Engineer: Which surface of the target does this binder cover?

Analyst: It covers a helical face and an adjoining loop on bacterial large ribosomal subunit protein uL22. Every structure and binding effect discussed here is computed, not measured.

Engineer: The target sequence is: MESTAHLRFLRMSPRKISTVAELIRGKPVEAALNILKFTKRAAAKPVEKLIKSAVANATDKSKGQVDVDTLYVKTISVDQGPTQRRFMPRAMGRATPIKKKTAHVHVVLAEAKK

The starting antibody Fv is: VH: DVQLQESGPSLVKPSQTLSLTCSVTGDSVSSYAWSWIRKFPGNRLEYMGFVNYKGSTYYNPSLKSRISITRDTSKNQYYLDLNSVTTEDTATYYCANRQLDYWGQGTLVTVSA VL: DIVLTQSPATLSVTPGNSVSLSCRASQSIFPYLHWYQQKSHESPRLLIKYEFIRASGIPSRFSGSGSGTDFTLSINSVETEDFGMYFCQQSKSRSYTFGGGTKLEIK

Modelled complex:
Amino acid sequence: MESTAHLRFLRMSPRKISTVAELIRGKPVEAALNILKFTKRAAAKPVEKLIKSAVANATDKSKGQVDVDTLYVKTISVDQGPTQRRFMPRAMGRATPIKKKTAHVHVVLAEAKK
Amino acid sequence: DVQLQESGPSLVKPSQTLSLTCSVTGDSVSSYAWSWIRKFPGNRLEYMGFVNYKGSTYYNPSLKSRISITRDTSKNQYYLDLNSVTTEDTATYYCANRQLDYWGQGTLVTVSA
Amino acid sequence: DIVLTQSPATLSVTPGNSVSLSCRASQSIFPYLHWYQQKSHESPRLLIKYEFIRASGIPSRFSGSGSGTDFTLSINSVETEDFGMYFCQQSKSRSYTFGGGTKLEIK
Repeated sequence: MESTAHLRFLRMSPRKISTVAELIRGKPVEAALNILKFTKRAAAKPVEKLIKSAVANATDKSKGQVDVDTLYVKTISVDQGPTQRRFMPRAMGRATPIKKKTAHVHVVLAEAKK
Repeated sequence: DVQLQESGPSLVKPSQTLSLTCSVTGDSVSSYAWSWIRKFPGNRLEYMGFVNYKGSTYYNPSLKSRISITRDTSKNQYYLDLNSVTTEDTATYYCANRQLDYWGQGTLVTVSA
Repeated sequence: DIVLTQSPATLSVTPGNSVSLSCRASQSIFPYLHWYQQKSHESPRLLIKYEFIRASGIPSRFSGSGSGTDFTLSINSVETEDFGMYFCQQSKSRSYTFGGGTKLEIK
């Protein structure tokens, strides 16, 4: 069985999230959560919550049949979301362009095979 | 919605087998993994075990020689048998799904001579 | 077995005030910690699953947090209907265990 969870419109660049996602791809859920717990990067917390939500979805979808200790991160993908363009005011009526990137994060958990 | 109802005797003598039934409505007993939990006097909760959709079981090691959890899909019920009871088995017994988000109302079972 | 220790055993509070209930585990169980409410003559009611996820129908004044071995249930602006027993439960192992409970009572 497989379960999914999605985090859409995260106000963070996809690259920052992807570096955290690489640490946990393919890992058992408990190992992934331990990695995220001790990772001192801004993306660790949103991804941690996403994994927890996917675990909850797995138990709900299976109606309690799944043993949570058999779950692993089968896929985690980070897609680019809308980029917001803003301007920072400067002297003499000028403005500096700035970009506010967003991302979508998708995770699939699956039961480990022997 | 899933609903659970415990039934069985309220009084059992020491050394006998405590037998309880959980009747499931609103879904098939084969759709969930199902649990038994008990609450002792003094508010201590103990998880007893579960049965899954294949009929495989898990039992709390403290009970494993005395406990049996079974099901009957044709009656949409699952069961608890606890052998060789003592007064220390006096508790309120609950049926619940394995996720513990659906519970029966509980049934008090007293073990007394 | 994974031992869950709840504190305090009893917590007296005036309605409208906020409270925090503690649950400590004998080993790391993050995030497999759940919270239940049980009122007199009722079955346990799931409040919070997986440390922070509110169960369906649970008011937003209930929230959960924690790390590793230390977990907290917070009730913002306690209402009279909130008085009763609160239990934590771990599901890291198939041998689920419960905390000893905290009684929330009117001051």

HC and LC mark the binder's heavy and light chain residues, numbered sequentially along each chain. The first trial combines HC Arg98Ser, LC Ile53Val and LC Lys92Ser. What happens?

Analyst: HC Arg98 forms a salt bridge with target Asp67, and lies against target Gly64, hydrogen-bonding to its backbone. LC Lys92 pairs with target Glu30, while LC Ile53 only grazes a helix. Predicted affinity is far lower, with no reliable pose, so the start remains the baseline. Losing two salt bridges is a plausible cause, though the mutations cannot be separated.

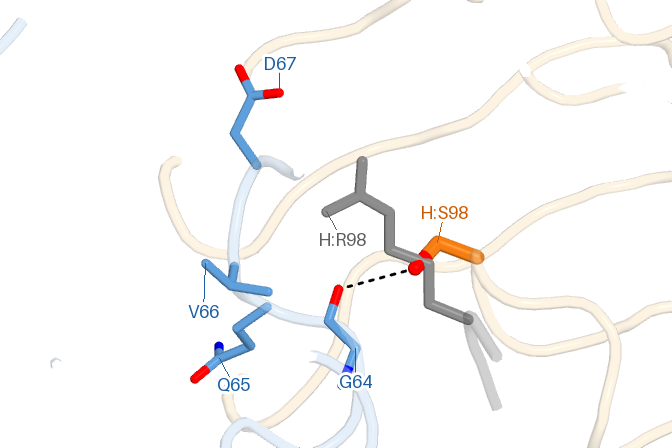
HC Arg98Ser beside target Gly64 to Asp67, with the old side chain gray, the new one orange and target residues blue. Only one of the repeated predictions is pictured each time, with dashes for its possible hydrogen bonds; the discussion ignores those that don't recur across predictions.

Engineer: What about HC Ser30Ala, HC Phe50Tyr and LC Phe52Leu?

Analyst: HC Ser30 brushes target Gln65, HC Phe50 has no lasting contact, and LC Phe52 rests on target Lys49 and Lys52. Computed binding goes down sharply. The binder's placement becomes uncertain, leaving no new contacts to explain why.

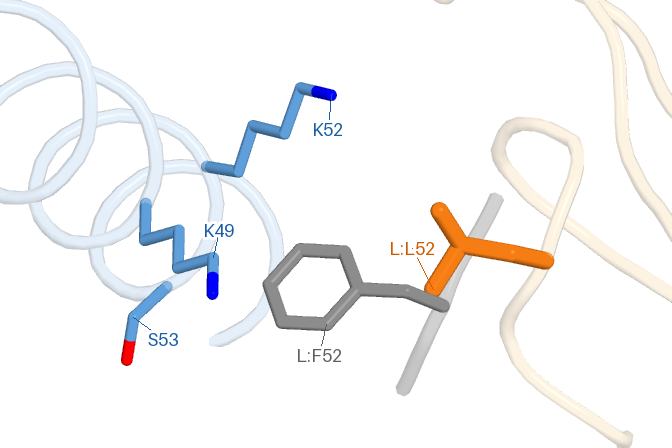
LC Phe52Leu with target Lys49, Lys52 and Ser53.

Engineer: How does LC Pro31Phe fare?

Analyst: The proline, in the first light chain binding loop, sits against target Leu33 and Lys52. The modelled interface improves greatly, and this becomes the baseline. Phenylalanine keeps both contacts and reaches target Val55, probably covering more of this nonpolar patch. Its neighbours shift too: LC Tyr32 gains a hydrogen bond to target Glu30, and LC Tyr50 trades target Val55 for Thr59.

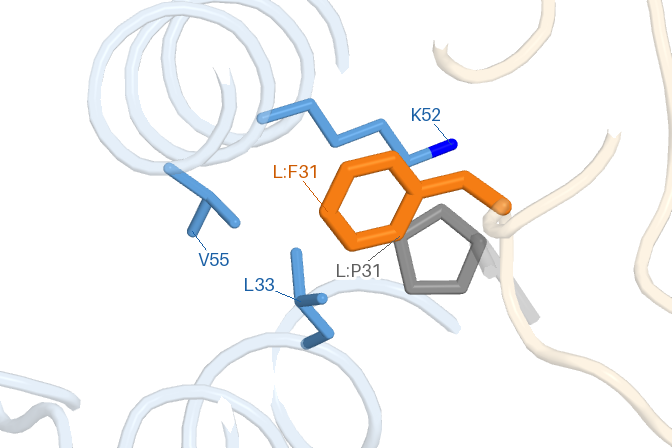
LC Pro31Phe with target Leu33, Lys52 and Val55.

Engineer: And HC Tyr32Ala, HC Ala33Lys and LC Tyr50Thr together?

Analyst: HC Tyr32 leans on target Lys63, which HC Ala33 only skims. LC Tyr50 covers target Ala56 and Thr59, hydrogen-bonding to the latter. The combination is predicted to impair binding severely. HC Lys33 reaches target Gln65, but HC Ala32 hardly meets the target, LC Thr50 retains only target Ala56, and HC Arg98 loses its bond to target Gly64. Removing two rings probably costs more than the lysine adds.

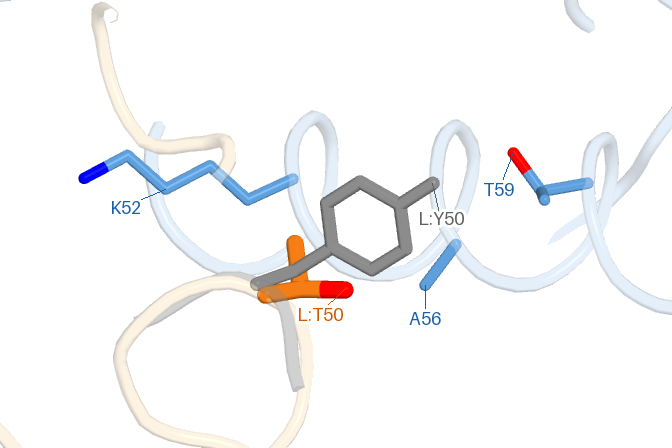
LC Tyr50Thr with target Lys52, Ala56 and Thr59.

Engineer: What does HC Ser31Tyr do?

Analyst: The serine hydrogen-bonds to target Gln65 through its own backbone. Predicted affinity is about the same, and the mutation is not kept. Tyrosine makes the same bond, which presumably depends little on the side chain.

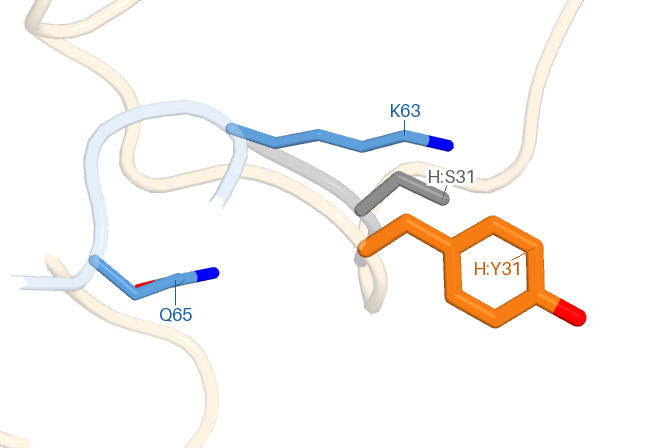
HC Ser31Tyr with target Lys63 and Gln65.

Engineer: What about LC Phe52Leu alone?

Analyst: The ring lies against target Lys49 and Lys52. With the mutation, computed binding goes down. Leucine holds neither lysine, and the bond from LC Tyr32 to target Glu30 disappears. A broad ring probably meets the lysines' hydrocarbon stems better than a smaller, branched side chain.

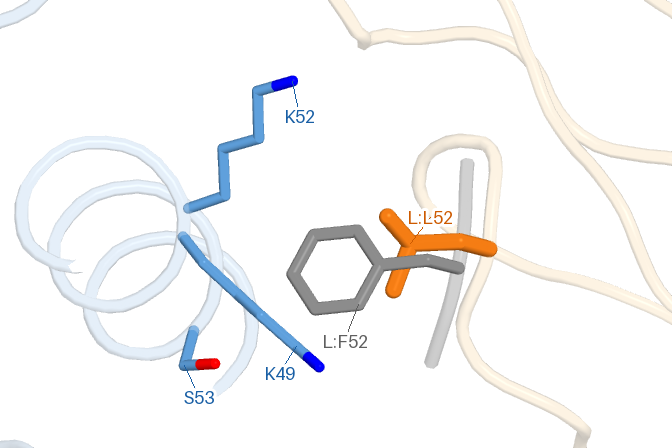
LC Phe52Leu beside target Lys49, Lys52 and Ser53.

Engineer: How does HC Asp101Thr compare?

Analyst: In this baseline the aspartate has no persistent target contact. The modelled interface is essentially unchanged, and aspartate stays. Threonine finds no partner either, which may explain the indifference.

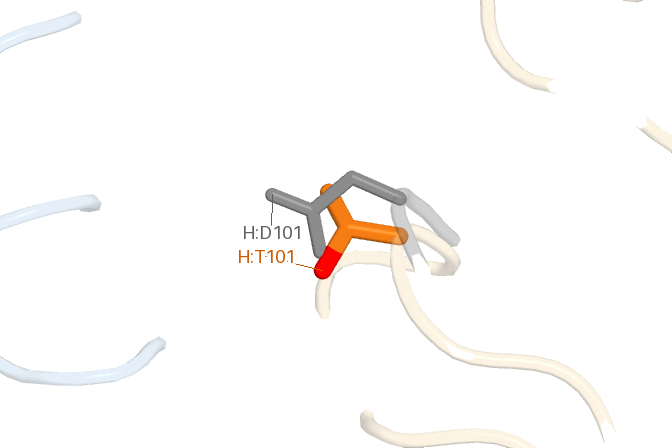
HC Asp101Thr, with no target residue near enough to draw.

Engineer: The next trial has HC Asp27Asn, LC Phe31Tyr and LC Ile53Leu. What follows?

Analyst: HC Asp27 forms a salt bridge with target Lys63, LC Phe31 covers target Leu33, Lys52 and Val55, and LC Ile53 is peripheral. Predicted affinity is much lower, and no dependable pose emerges. The lost charge or a hydroxyl pushed into the nonpolar patch could be responsible, but neither is isolated.

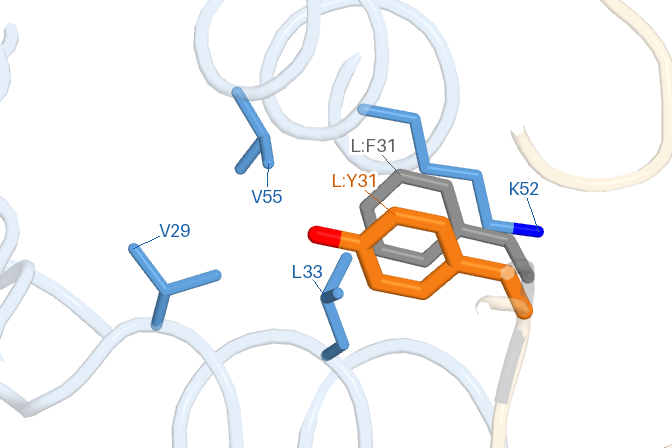
LC Phe31Tyr with target Val29, Leu33, Lys52 and Val55.

Engineer: And LC Tyr50Ala?

Analyst: The tyrosine spans target Ala56 and Thr59, with a hydrogen bond to the threonine. The modelled interface deteriorates. Alanine keeps none of those contacts, while LC Tyr32 picks up target Val55 and loses its bond to target Glu30. A methyl group seems too short to reach this helix.

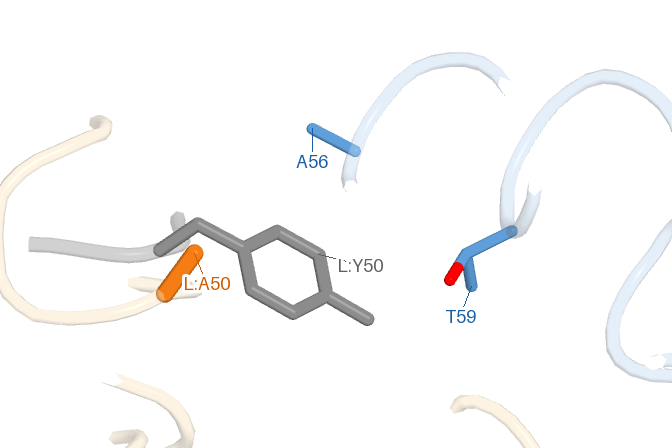
LC Tyr50Ala with target Ala56 and Thr59.

Engineer: What comes of HC Gln99Asn, LC Phe30Ile and LC Lys92Tyr?

Analyst: HC Gln99 bonds to the backbone of target Thr59 and touches target Lys63 and Gly64. LC Phe30 rests on target Glu30 and Asn34, while LC Lys92 now only grazes that glutamate. Computed binding goes up, and all three mutations enter the baseline.

HC Asn99 keeps the backbone bond and settles against target Thr59. LC Ile30 still contacts target Glu30, which LC Tyr92 brushes, though LC Tyr32 loses its bond there. HC Ala33 gains a backbone-to-backbone bond with target Lys63, and HC Arg98 closes against target Gly64. The shorter amide may let the target loop seat better, but no single mutation can take the credit.

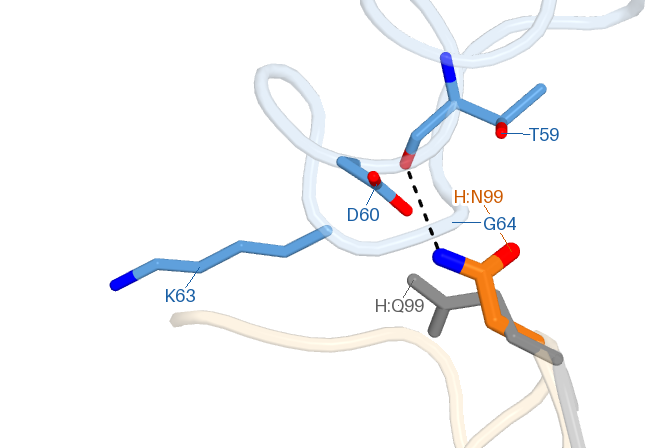
HC Gln99Asn with target Thr59, Asp60, Lys63 and Gly64.

Engineer: How about HC Ser30Thr, HC Tyr53Asn and HC Ser56Asn?

Analyst: HC Tyr53 touches target Gln65 and bonds to it through its own backbone. HC Ser30 skims the same residue, and HC Ser56 has no regular partner. Computed binding holds about level, so the baseline stands. The replacements reproduce those contacts, suggesting that this ring is dispensable.

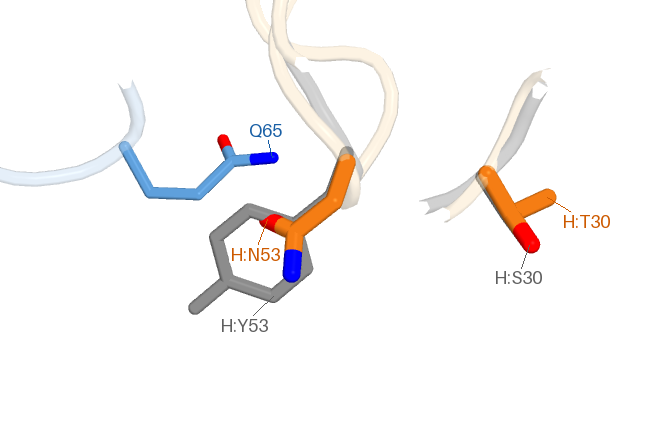
HC Tyr53Asn and HC Ser30Thr with target Gln65.

Engineer: What happens with LC Phe31Leu, LC Glu51Gln and LC Tyr92Leu?

Analyst: LC Phe31 spans target Leu33, Lys52 and Val55, LC Glu51 forms a salt bridge with that lysine, and LC Tyr92 lightly touches target Glu30. The modelled interface deteriorates greatly. LC Leu31 retains only target Lys52, LC Gln51 offers the lysine a neutral hydrogen bond, and LC Leu92 grazes target Val68. Although LC Tyr50 picks up target Val55, reduced nonpolar coverage and the lost charge pair may both contribute.

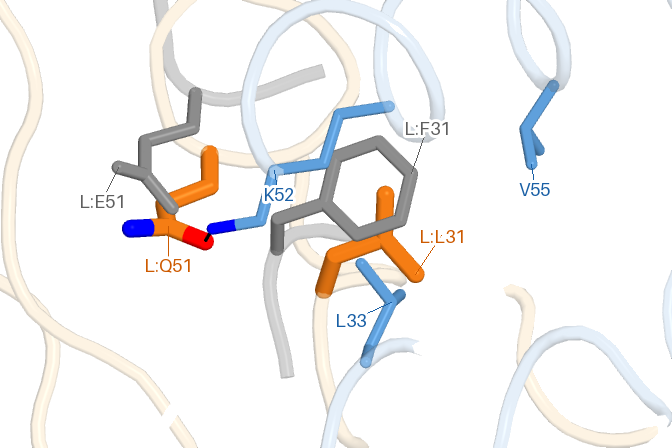
LC Phe31Leu and LC Glu51Gln with target Leu33, Lys52 and Val55.

Engineer: And LC Phe31Val by itself?

Analyst: The ring starts on the same three target residues. This mutation is predicted to impair binding severely, and the binder has no trustworthy placement. Valine is nonpolar too, so the patch probably demands the right reach and shape as well.

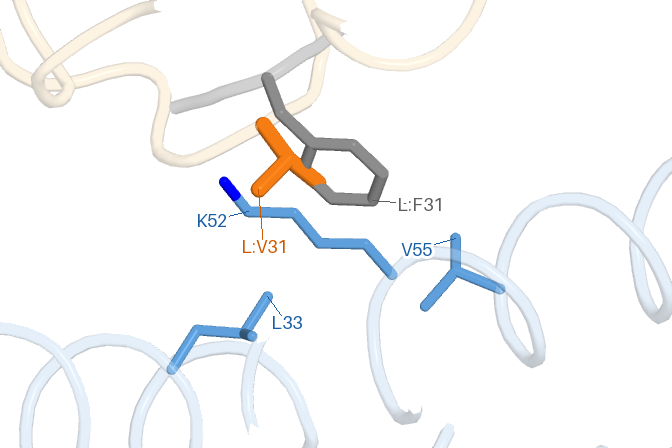
LC Phe31Val with target Leu33, Lys52 and Val55.

Engineer: What does HC Asn99Asp do?

Analyst: The asparagine sits against target Thr59 and bonds to its backbone. Predicted affinity is lower. Aspartate bonds to the backbone of target Gly64 instead and lies near target Asp60. HC Ala33 loses its bond to target Lys63, and HC Arg98 its packing against target Gly64. Since size barely changes, charge repulsion and the loss of a hydrogen-bond donor are likely causes.

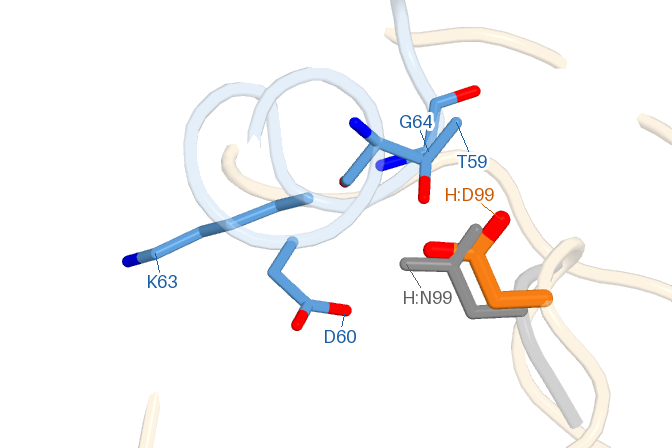
HC Asn99Asp with target Thr59, Asp60, Lys63 and Gly64.

Engineer: How do HC Asp27Gln, HC Ser31Arg and LC Ile30Val fare?

Analyst: HC Asp27 pairs with target Lys63, the HC Ser31 backbone bonds to target Gln65, and LC Ile30 meets target Glu30. Computed binding goes down. HC Arg31 and LC Val30 preserve their contacts, but HC Gln27 has no stable partner. That makes the missing salt bridge the leading suspect, without proving it.

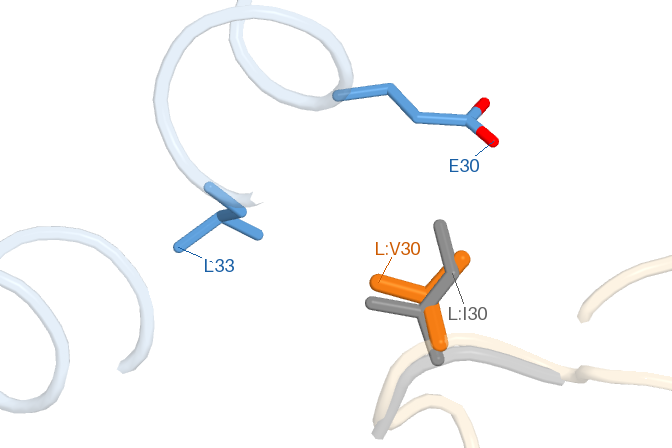
LC Ile30Val with target Glu30 and Leu33.

Engineer: What about HC Asn52Tyr?

Analyst: This asparagine, in the second heavy chain binding loop, scarcely reaches target Gln65. Predicted affinity is higher, and the mutation joins the baseline. Tyrosine lies against target Asp67 and hydrogen-bonds to it, probably thanks to its longer reach. HC Arg98 gains a bond to the backbone of target Val66, HC Ala33 meets target Gly64, and LC Tyr92 settles against target Glu30, although HC Ser31 loses its bond to target Gln65.

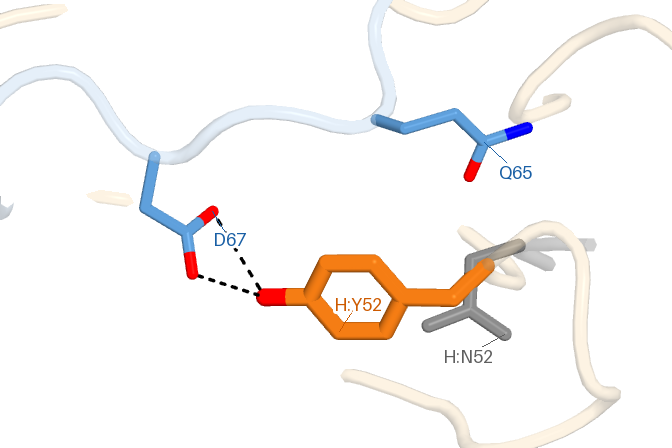
HC Asn52Tyr with target Gln65 and Asp67.

Engineer: Which design comes out best overall?

Analyst: The one carrying HC Asn52Tyr, HC Gln99Asn, LC Phe30Ile, LC Pro31Phe and LC Lys92Tyr. Its predicted affinity is far higher than the start's, and its interface is modelled with confidence.

Its sequence is: VH: DVQLQESGPSLVKPSQTLSLTCSVTGDSVSSYAWSWIRKFPGNRLEYMGFVYYKGSTYYNPSLKSRISITRDTSKNQYYLDLNSVTTEDTATYYCANRNLDYWGQGTLVTVSA VL: DIVLTQSPATLSVTPGNSVSLSCRASQSIIFYLHWYQQKSHESPRLLIKYEFIRASGIPSRFSGSGSGTDFTLSINSVETEDFGMYFCQQSYSRSYTFGGGTKLEIK

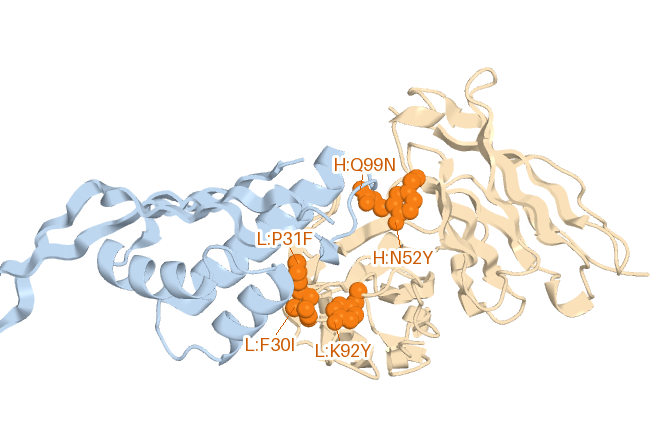
The whole final complex, with the target pale blue, the binder pale orange and side chains that differ from the start as orange spheres.

Engineer: So what does this target want from a binder?

Analyst: On the helices, the predictions favor aromatic rings: LC Phe31 over target Leu33, Lys52 and Val55, LC Tyr50 over target Ala56 and Thr59, and LC Phe52 along target Lys49 and Lys52. Around the loop, they favor hydrogen-bond donors, with HC Tyr52 reaching target Asp67 and neutral HC Asn99 at target Thr59.

They also appear to favor complementary charges, though that evidence comes from combined mutations: HC Asp27 with target Lys63, HC Arg98 with target Asp67, and LC Glu51 with target Lys52. HC positions 31, 53 and 101 look more tolerant. The predictions argue against shrinking those three light chain rings, neutralizing the salt bridges, or placing a negative charge at HC position 99, beside target Asp60.